Reshaping a nanobody against a Legionella HicB family protein

A leucine in a loop of the target, a HicB family protein from Legionella, lay at the center of the binding site. On one side was a helix, and on the other were strands bearing aromatic and charged side chains. The binder was a 113-residue nanobody. All structures and effects on binding described here were computed, not measured.

Target sequence: MKDMLKYKGYHGSIHLDEDDLILFGKVEFVKALINYEGESAVELKKAFEEAVDDYLLMCEKENINPEKPFKGTFNVRVGESLHEKAAIAAIDRGIKLNEFVRQAIEHELRA

Starting nanobody: QVQLVESGGGLVQPGRSLRLSCAASGYLSRSSIIAWYRQAPGKQRELVASITYDGSADYADSVKGRFTISRDNGKNTVYLQMNSLKPEDTAVYYCNVPRYDYWGQGTQVTVSS

In silico complex, binder last:
Amino acid sequence: MKDMLKYKGYHGSIHLDEDDLILFGKVEFVKALINYEGESAVELKKAFEEAVDDYLLMCEKENINPEKPFKGTFNVRVGESLHEKAAIAAIDRGIKLNEFVRQAIEHELRA
Amino acid sequence: QVQLVESGGGLVQPGRSLRLSCAASGYLSRSSIIAWYRQAPGKQRELVASITYDGSADYADSVKGRFTISRDNGKNTVYLQMNSLKPEDTAVYYCNVPRYDYWGQGTQVTVSS
């Protein structure tokens, strides 16, 4: 249960720089460096939201699609044995391998 | 991740100049600071120069008056103009985003007769 800032679908990290006594962070799960800093939690949250808005404005001005942190797809390497077992299990259930994996992830995360 | 790519290193004679480039592949926010570090063989990596998004620069004492850092936000690139090079400037030069552990692969600068 790690605290993160959230704004417009973006998640931002929170760190302390002990030497400068300043809070800082960046938007996580994207390639872009969207960073921010502040001397208090209030200032940090404001800086985070401004950094996200600046990024989105730049994307609009440049006609660029903003990066989305969670696209719903990713690659994994599971090894030959697990791949075979998962593929066969999916067939036995009458679903595609992608759906089998999606269900397995959902099951592991069940709240 | 934003990737930083250094270029412009080489072998030059003392007193000559080189211009290093640090190109970022991706968006860098207005809060970003880009710094040049160098590491000579057997020595620790040391800060050479840094520059803010708005162009405010700081320099190590050993390079003041000889090196100039500049930043072109439109090209997403930071430059290090190195004039009056000395043998003690020989090092691998890295660009970096301080605090965020974003490092390039480095470019070799060798100053030798």

Residues are numbered sequentially along each chain, not by an antibody scheme. In the starting model, the binder's CDR1 loop ran alongside target Leu33 to Asn35, hydrogen bonding to their backbone, while CDR3 reached across target Phe24 toward a group of acidic residues. Each design was made from the best design so far and compared with it.

The first design was Y100L + Y102I, in CDR3. Tyr100 had covered target Phe24, Gly25, Lys26 and Asn35, hydrogen bonding to the Gly25 backbone, and Tyr102 had rested on target Leu33. Predicted affinity increased, and both substitutions were kept. Leu100 gave up Gly25 but retained the other partners, while Ile102 met target Lys26. Compact aliphatic side chains may fit this surface better, although neither substitution could be credited alone.

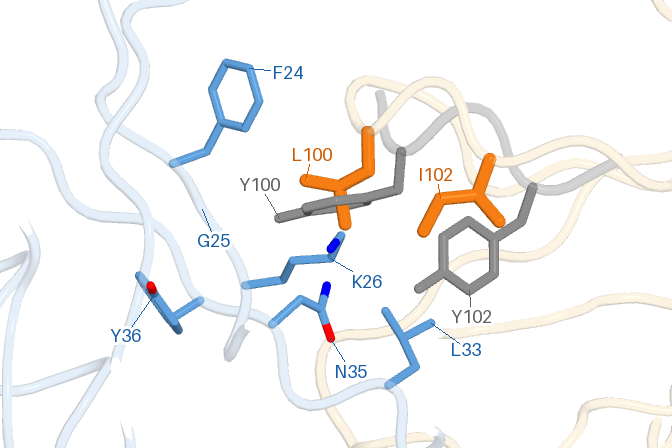
Y100L + Y102I beside target Phe24, Lys26, Leu33 and Asn35, with old side chains gray, new ones orange and target residues blue. Here and below, any dashes link polar atoms that lie close in one sampled model; the text goes by what most predictions agree on, which may be fewer bonds.

S32V + V97I altered CDR1's Ser32, which grazed target Leu33 and Asn35, and CDR3's Val97, which lay against Leu33. Predicted affinity decreased. Both new side chains touched Leu33, but binder Leu100 and Ile102 also shifted onto it and left target Lys26. The added bulk may have displaced CDR3.

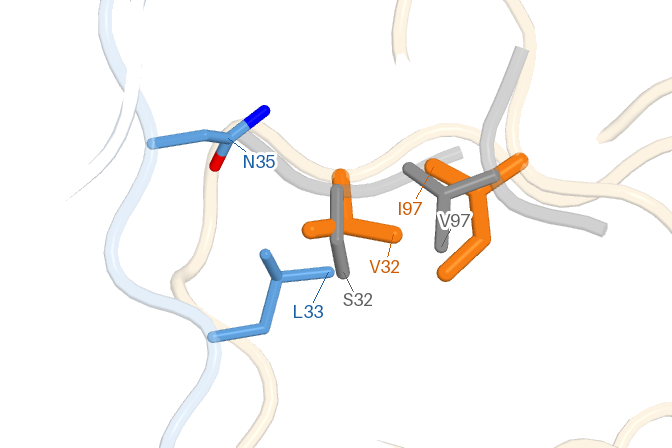
S32V + V97I near target Leu33 and Asn35.

Y27I replaced a CDR1 ring that nestled among target Ala32, Ile34, Tyr55 and Met58. The result was a decrease in predicted affinity. Ile27 kept the backbone hydrogen bond to target Leu33, but its side chain reached only Met58 and Ile64, and binder Ser29 lost hydrogen bonds. Isoleucine probably could not fill the hydrophobic space between loop and helix.

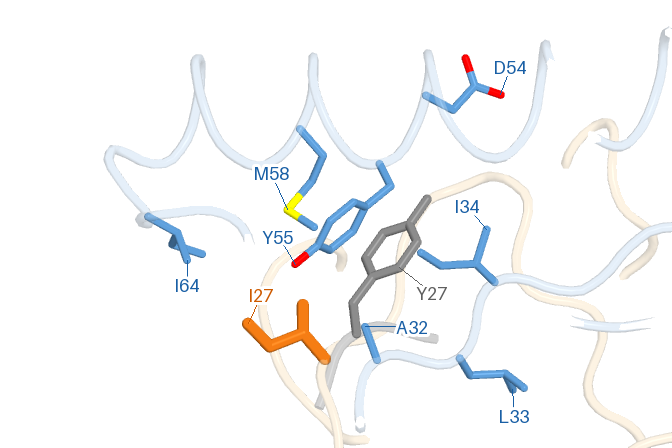
Y27I with target Ala32, Ile34, Tyr55, Met58 and Ile64.

L28H + S29T changed the neighboring positions, where Leu28 contacted target Leu33 and Ser29 hydrogen bonded to Leu33 and Asn35. Predicted affinity decreased sharply. No reliable binding arrangement emerged, leaving the cause uncertain; a polar ring beside Leu33 or a branched residue at 29 might have disturbed the backbone pairing.

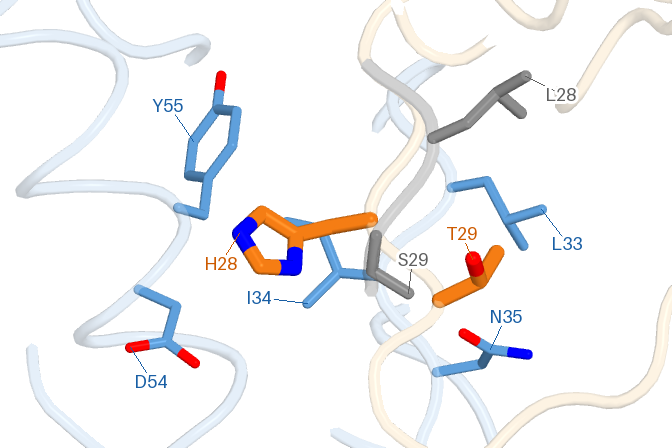
L28H + S29T near target Leu33, Ile34 and Asn35.

I34L + L100Y + I102Y changed CDR1's Ile34, which had no lasting target contact, together with Leu100, on target Phe24, Lys26 and Asn35, and Ile102, on Lys26. Predicted affinity fell. The restored tyrosines recovered their former contacts, including the hydrogen bond to target Gly25. This agreed with the first design, though I34L may have contributed.

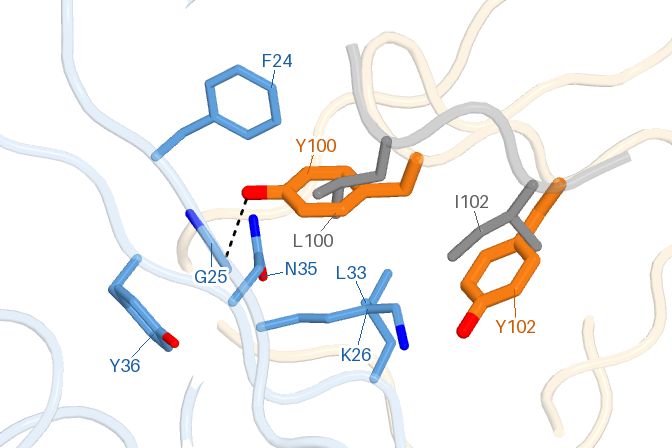
L100Y + I102Y with target Phe24, Gly25, Lys26 and Leu33.

In S31A + S32N + R99Y, the outgoing serines lay by target Asn35, while CDR3's Arg99 formed salt bridges with target Asp17, Asp20 and Glu37 and leaned on Phe24. A large decrease in predicted affinity followed. The complex could not be modelled with confidence. Removing the positive charge from an acidic patch was a plausible cause, but was not tested alone.

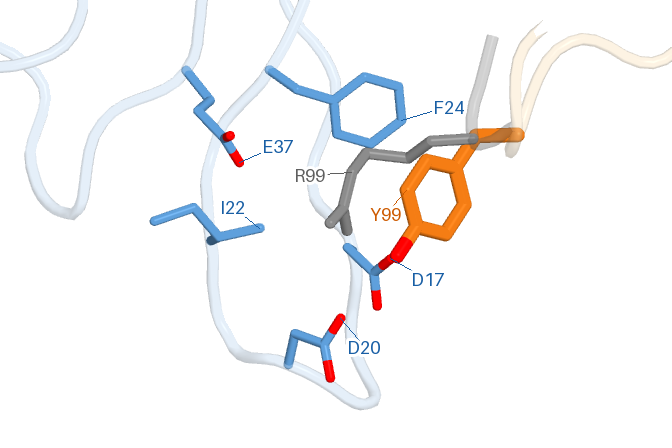
R99Y, laid onto the earlier design's pose, with target Asp17, Asp20, Phe24 and Glu37.

Y27W + L100E + I102F replaced the tyrosine between the target's loop and helix, the leucine on target Phe24, and the isoleucine on target Lys26. Predicted affinity decreased greatly. Trp27 still reached the helix and Phe102 touched target Leu33, while Glu100 formed a salt bridge with Lys26 but abandoned Phe24 and Asn35. The charge pair may have been poor compensation for lost nonpolar contact, although either new ring could also have been costly.

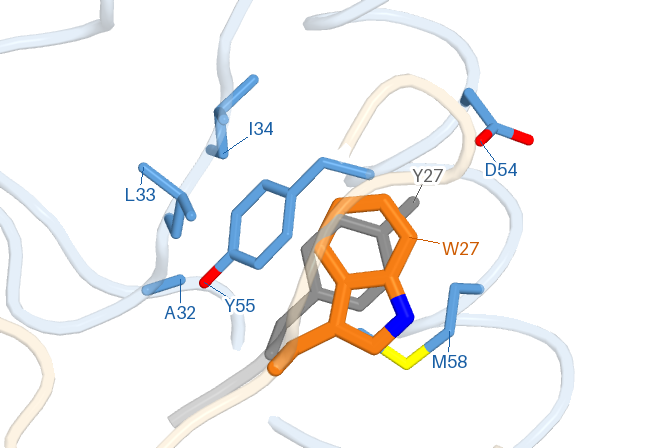
Y27W with target Ile34, Asp54, Tyr55 and Met58.

S31Y enlarged a CDR1 residue that touched target Asn35 and bonded to it through its own backbone. Predicted affinity was essentially unchanged, and the serine stayed. Tyr31 preserved that bond and lay against target Ala51 instead, apparently exchanging one contact for another of similar value.

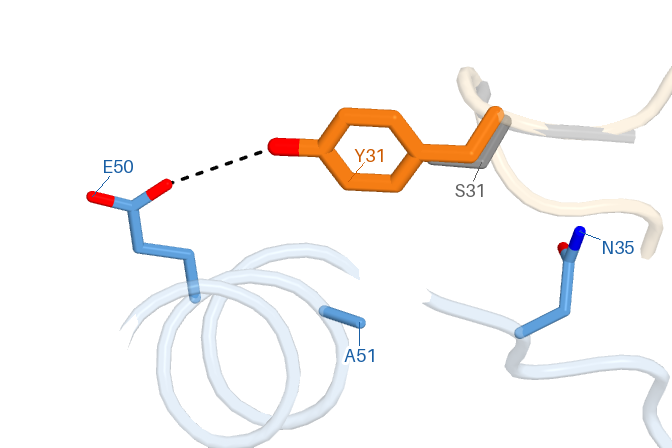
S31Y near target Asn35, Glu50 and Ala51.

G26Q + L28Y + S32N altered CDR1 at Gly26, which brushed target Lys31, at Leu28, on target Leu33, and at Ser32, near Leu33 and Asn35. Predicted affinity dropped steeply. Gln26 met target Ala32, but Tyr28 scarcely reached Leu33 and Asn32 only skimmed Asn35. Poorer coverage of Leu33 was one possible explanation.

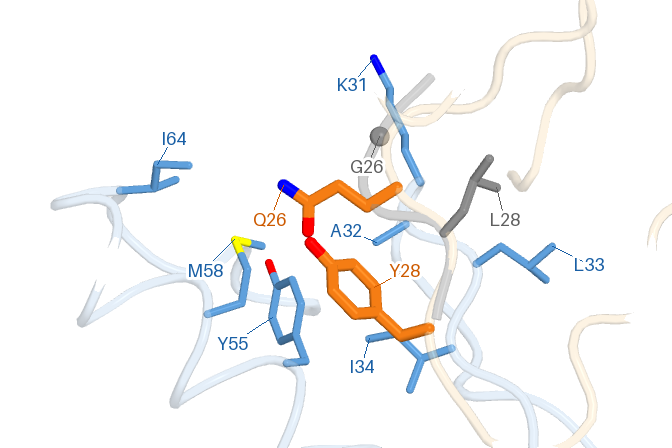
G26Q + L28Y with target Lys31, Ala32 and Leu33.

G26F changed only the glycine near target Lys31. This decreased predicted affinity. Phe26 gained contact with Lys31, so the contacts offered no explanation. Glycine can adopt backbone angles that strain other residues, and the loop may have needed that freedom.

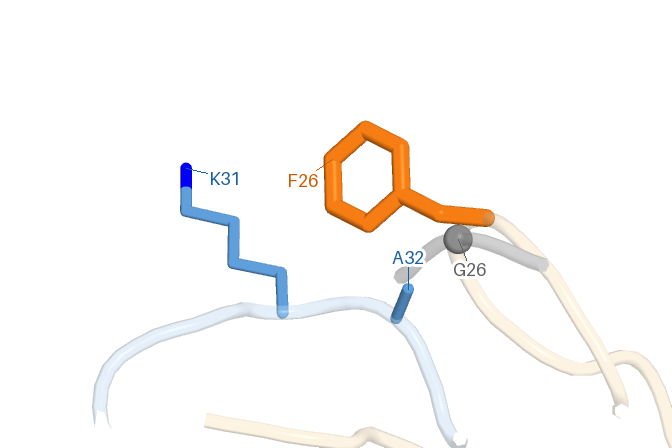
G26F beside target Lys31 and Ala32.

Y27G + L28A + S32N replaced the ring on target Ile34, Tyr55 and Met58, the leucine on target Leu33, and the serine near target Asn35. The decrease in predicted affinity was large. No dependable complex was obtained, probably because CDR1 had lost much of its hydrophobic surface. However, every design containing Asn32 had fared poorly, so it too was suspect.

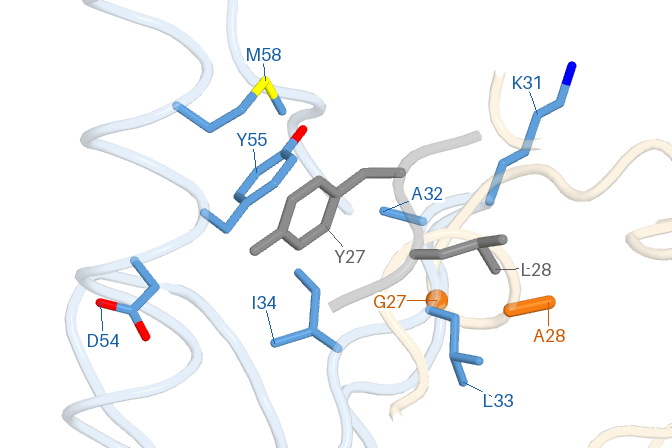
Y27G + L28A, laid onto the earlier design's pose, with target Leu33, Ile34, Tyr55 and Met58.

I102Q put an amide in place of the isoleucine on target Lys26. Predicted affinity went down. Gln102 made no persistent contact, and binder Leu100 lost target Asn35. Lysine has a long hydrocarbon stem, which probably suited a nonpolar neighbor better.

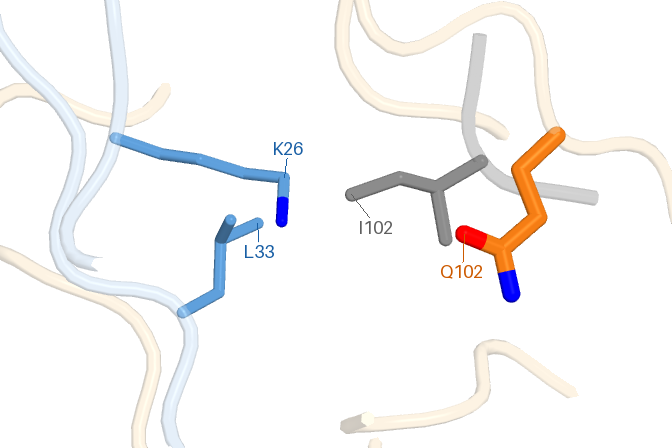
I102Q near target Lys26 and Leu33.

S29H changed the serine that paired with the backbone of target Leu33 and hydrogen bonded to both the backbone and side chain of Asn35. Predicted affinity increased, making this the best design so far. His29 kept the bonds to the target's backbone and lost the one to the Asn35 side chain. It also reached the helix, touching target Ala51 and Asp54 and hydrogen bonding to the latter. The imidazole ring seemingly linked parts of the site that serine was too short to span.

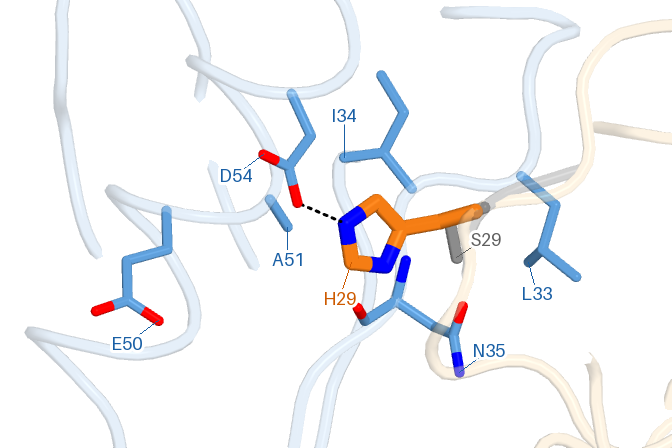
S29H with target Leu33, Asn35, Ala51 and Asp54.

L28I exchanged the leucine on target Leu33 for its isomer. A decrease in predicted affinity resulted. Ile28 still touched Leu33, and binder Ser31 gained a hydrogen bond to the backbone of target Asn35, so the contacts did not account for the loss.

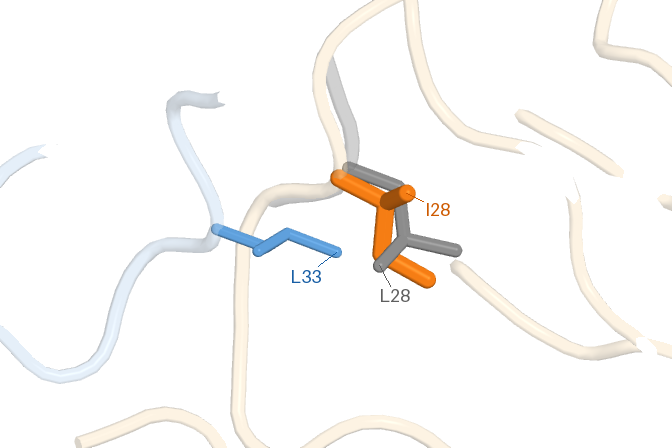
L28I against target Leu33.

L28I + L100Y combined that exchange with replacement of the leucine spanning target Phe24 to Lys26 and Asn35. Predicted affinity again decreased. Tyr100 hydrogen bonded to the backbone of target Gly25 and Tyr36, while binder Gln1 and Val2 lost contacts with the target's loop. The tyrosine's extra bonds did not rescue L28I, but its own effect remained uncertain.

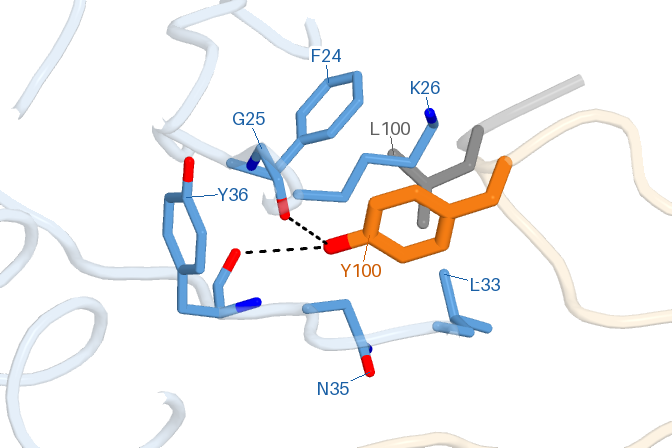
L100Y with target Phe24, Gly25, Asn35 and Tyr36.

L28I + S32A + P98L changed the leucine on target Leu33, the serine grazing Leu33 and Asn35, and a CDR3 proline with no stable target contact. Predicted affinity increased, and all three were carried forward. Ile28 stayed on Leu33, the backbone of Ala32 hydrogen bonded to target Asn35, and binder Ile102 gained Leu33. Leu98 remained out of contact. Because L28I alone had been unfavorable, the gain probably came from the other substitutions or from the combination, perhaps through loop shape.

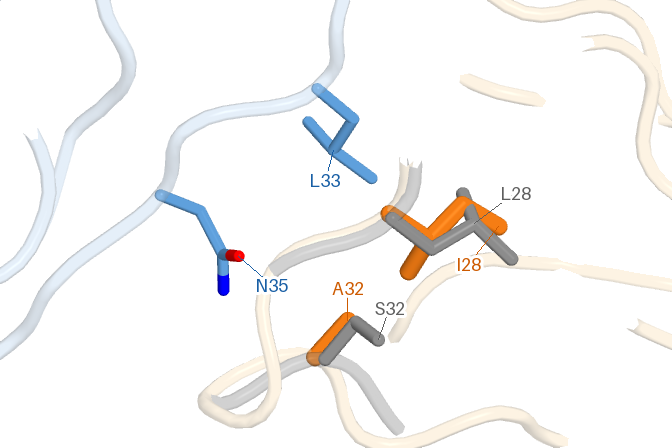
L28I + S32A beside target Leu33 and Asn35.

H29S + A32S + R99G replaced the histidine on target Asp54, the alanine bonded to target Asn35, and the arginine paired with target Asp17, Asp20 and Glu37. Predicted affinity decreased markedly. Both serines hydrogen bonded to Asn35, but Ser29 no longer reached the helix and Gly99 held nothing. The lost salt bridges probably added to the cost of reversing earlier changes.

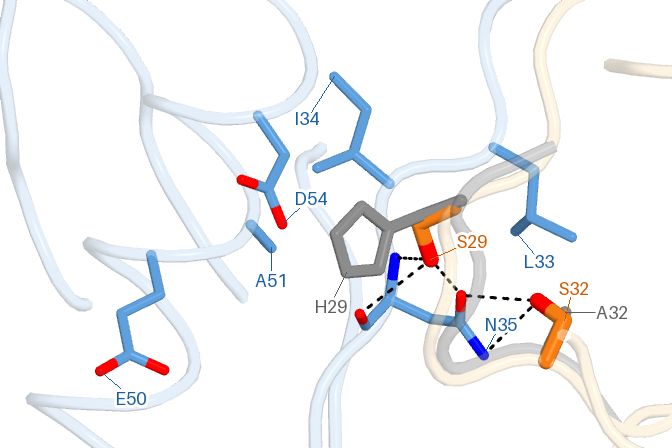
H29S + A32S with target Leu33, Asn35, Ala51 and Asp54.

The best design overall carried L28I + S29H + S32A + P98L + Y100L + Y102I. Its predicted affinity was far higher than that of the starting nanobody, and its interface was modelled with confidence.

Final nanobody: QVQLVESGGGLVQPGRSLRLSCAASGYIHRSAIIAWYRQAPGKQRELVASITYDGSADYADSVKGRFTISRDNGKNTVYLQMNSLKPEDTAVYYCNVLRLDIWGQGTQVTVSS

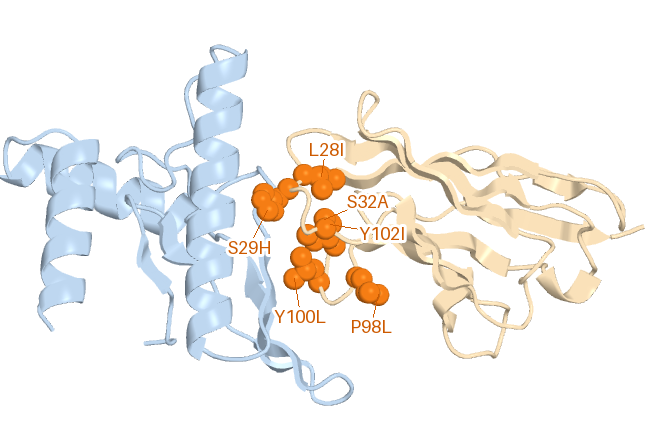
The final complex, with the target pale blue, the binder pale orange and side chains that differ from the start as orange spheres.

The predictions favored a binder whose CDR1 paired with the backbone of target Leu33 to Asn35, and which surrounded Leu33 with aliphatic side chains at positions 2, 28, 97 and 102. Tyrosine at binder position 27 suited the space by target Ile34, Tyr55 and Met58. Histidine at 29 reached target Asp54, which also formed a salt bridge with binder Arg30 in the final model. In CDR3, the favored pattern was arginine at 99 for the acidic patch, leucine at 100 on target Phe24, and isoleucine at 102 on target Lys26. Position 31 tolerated a ring.

The predictions disfavored replacing binder Gly26 with a bulky residue, shrinking Tyr27, or putting glutamine at 102. Designs that removed Arg99, enlarged position 32 or placed glutamate at 100 also fared poorly, although each carried other substitutions. Additional hydrogen bonds or salt bridges alone did not guarantee higher predicted affinity.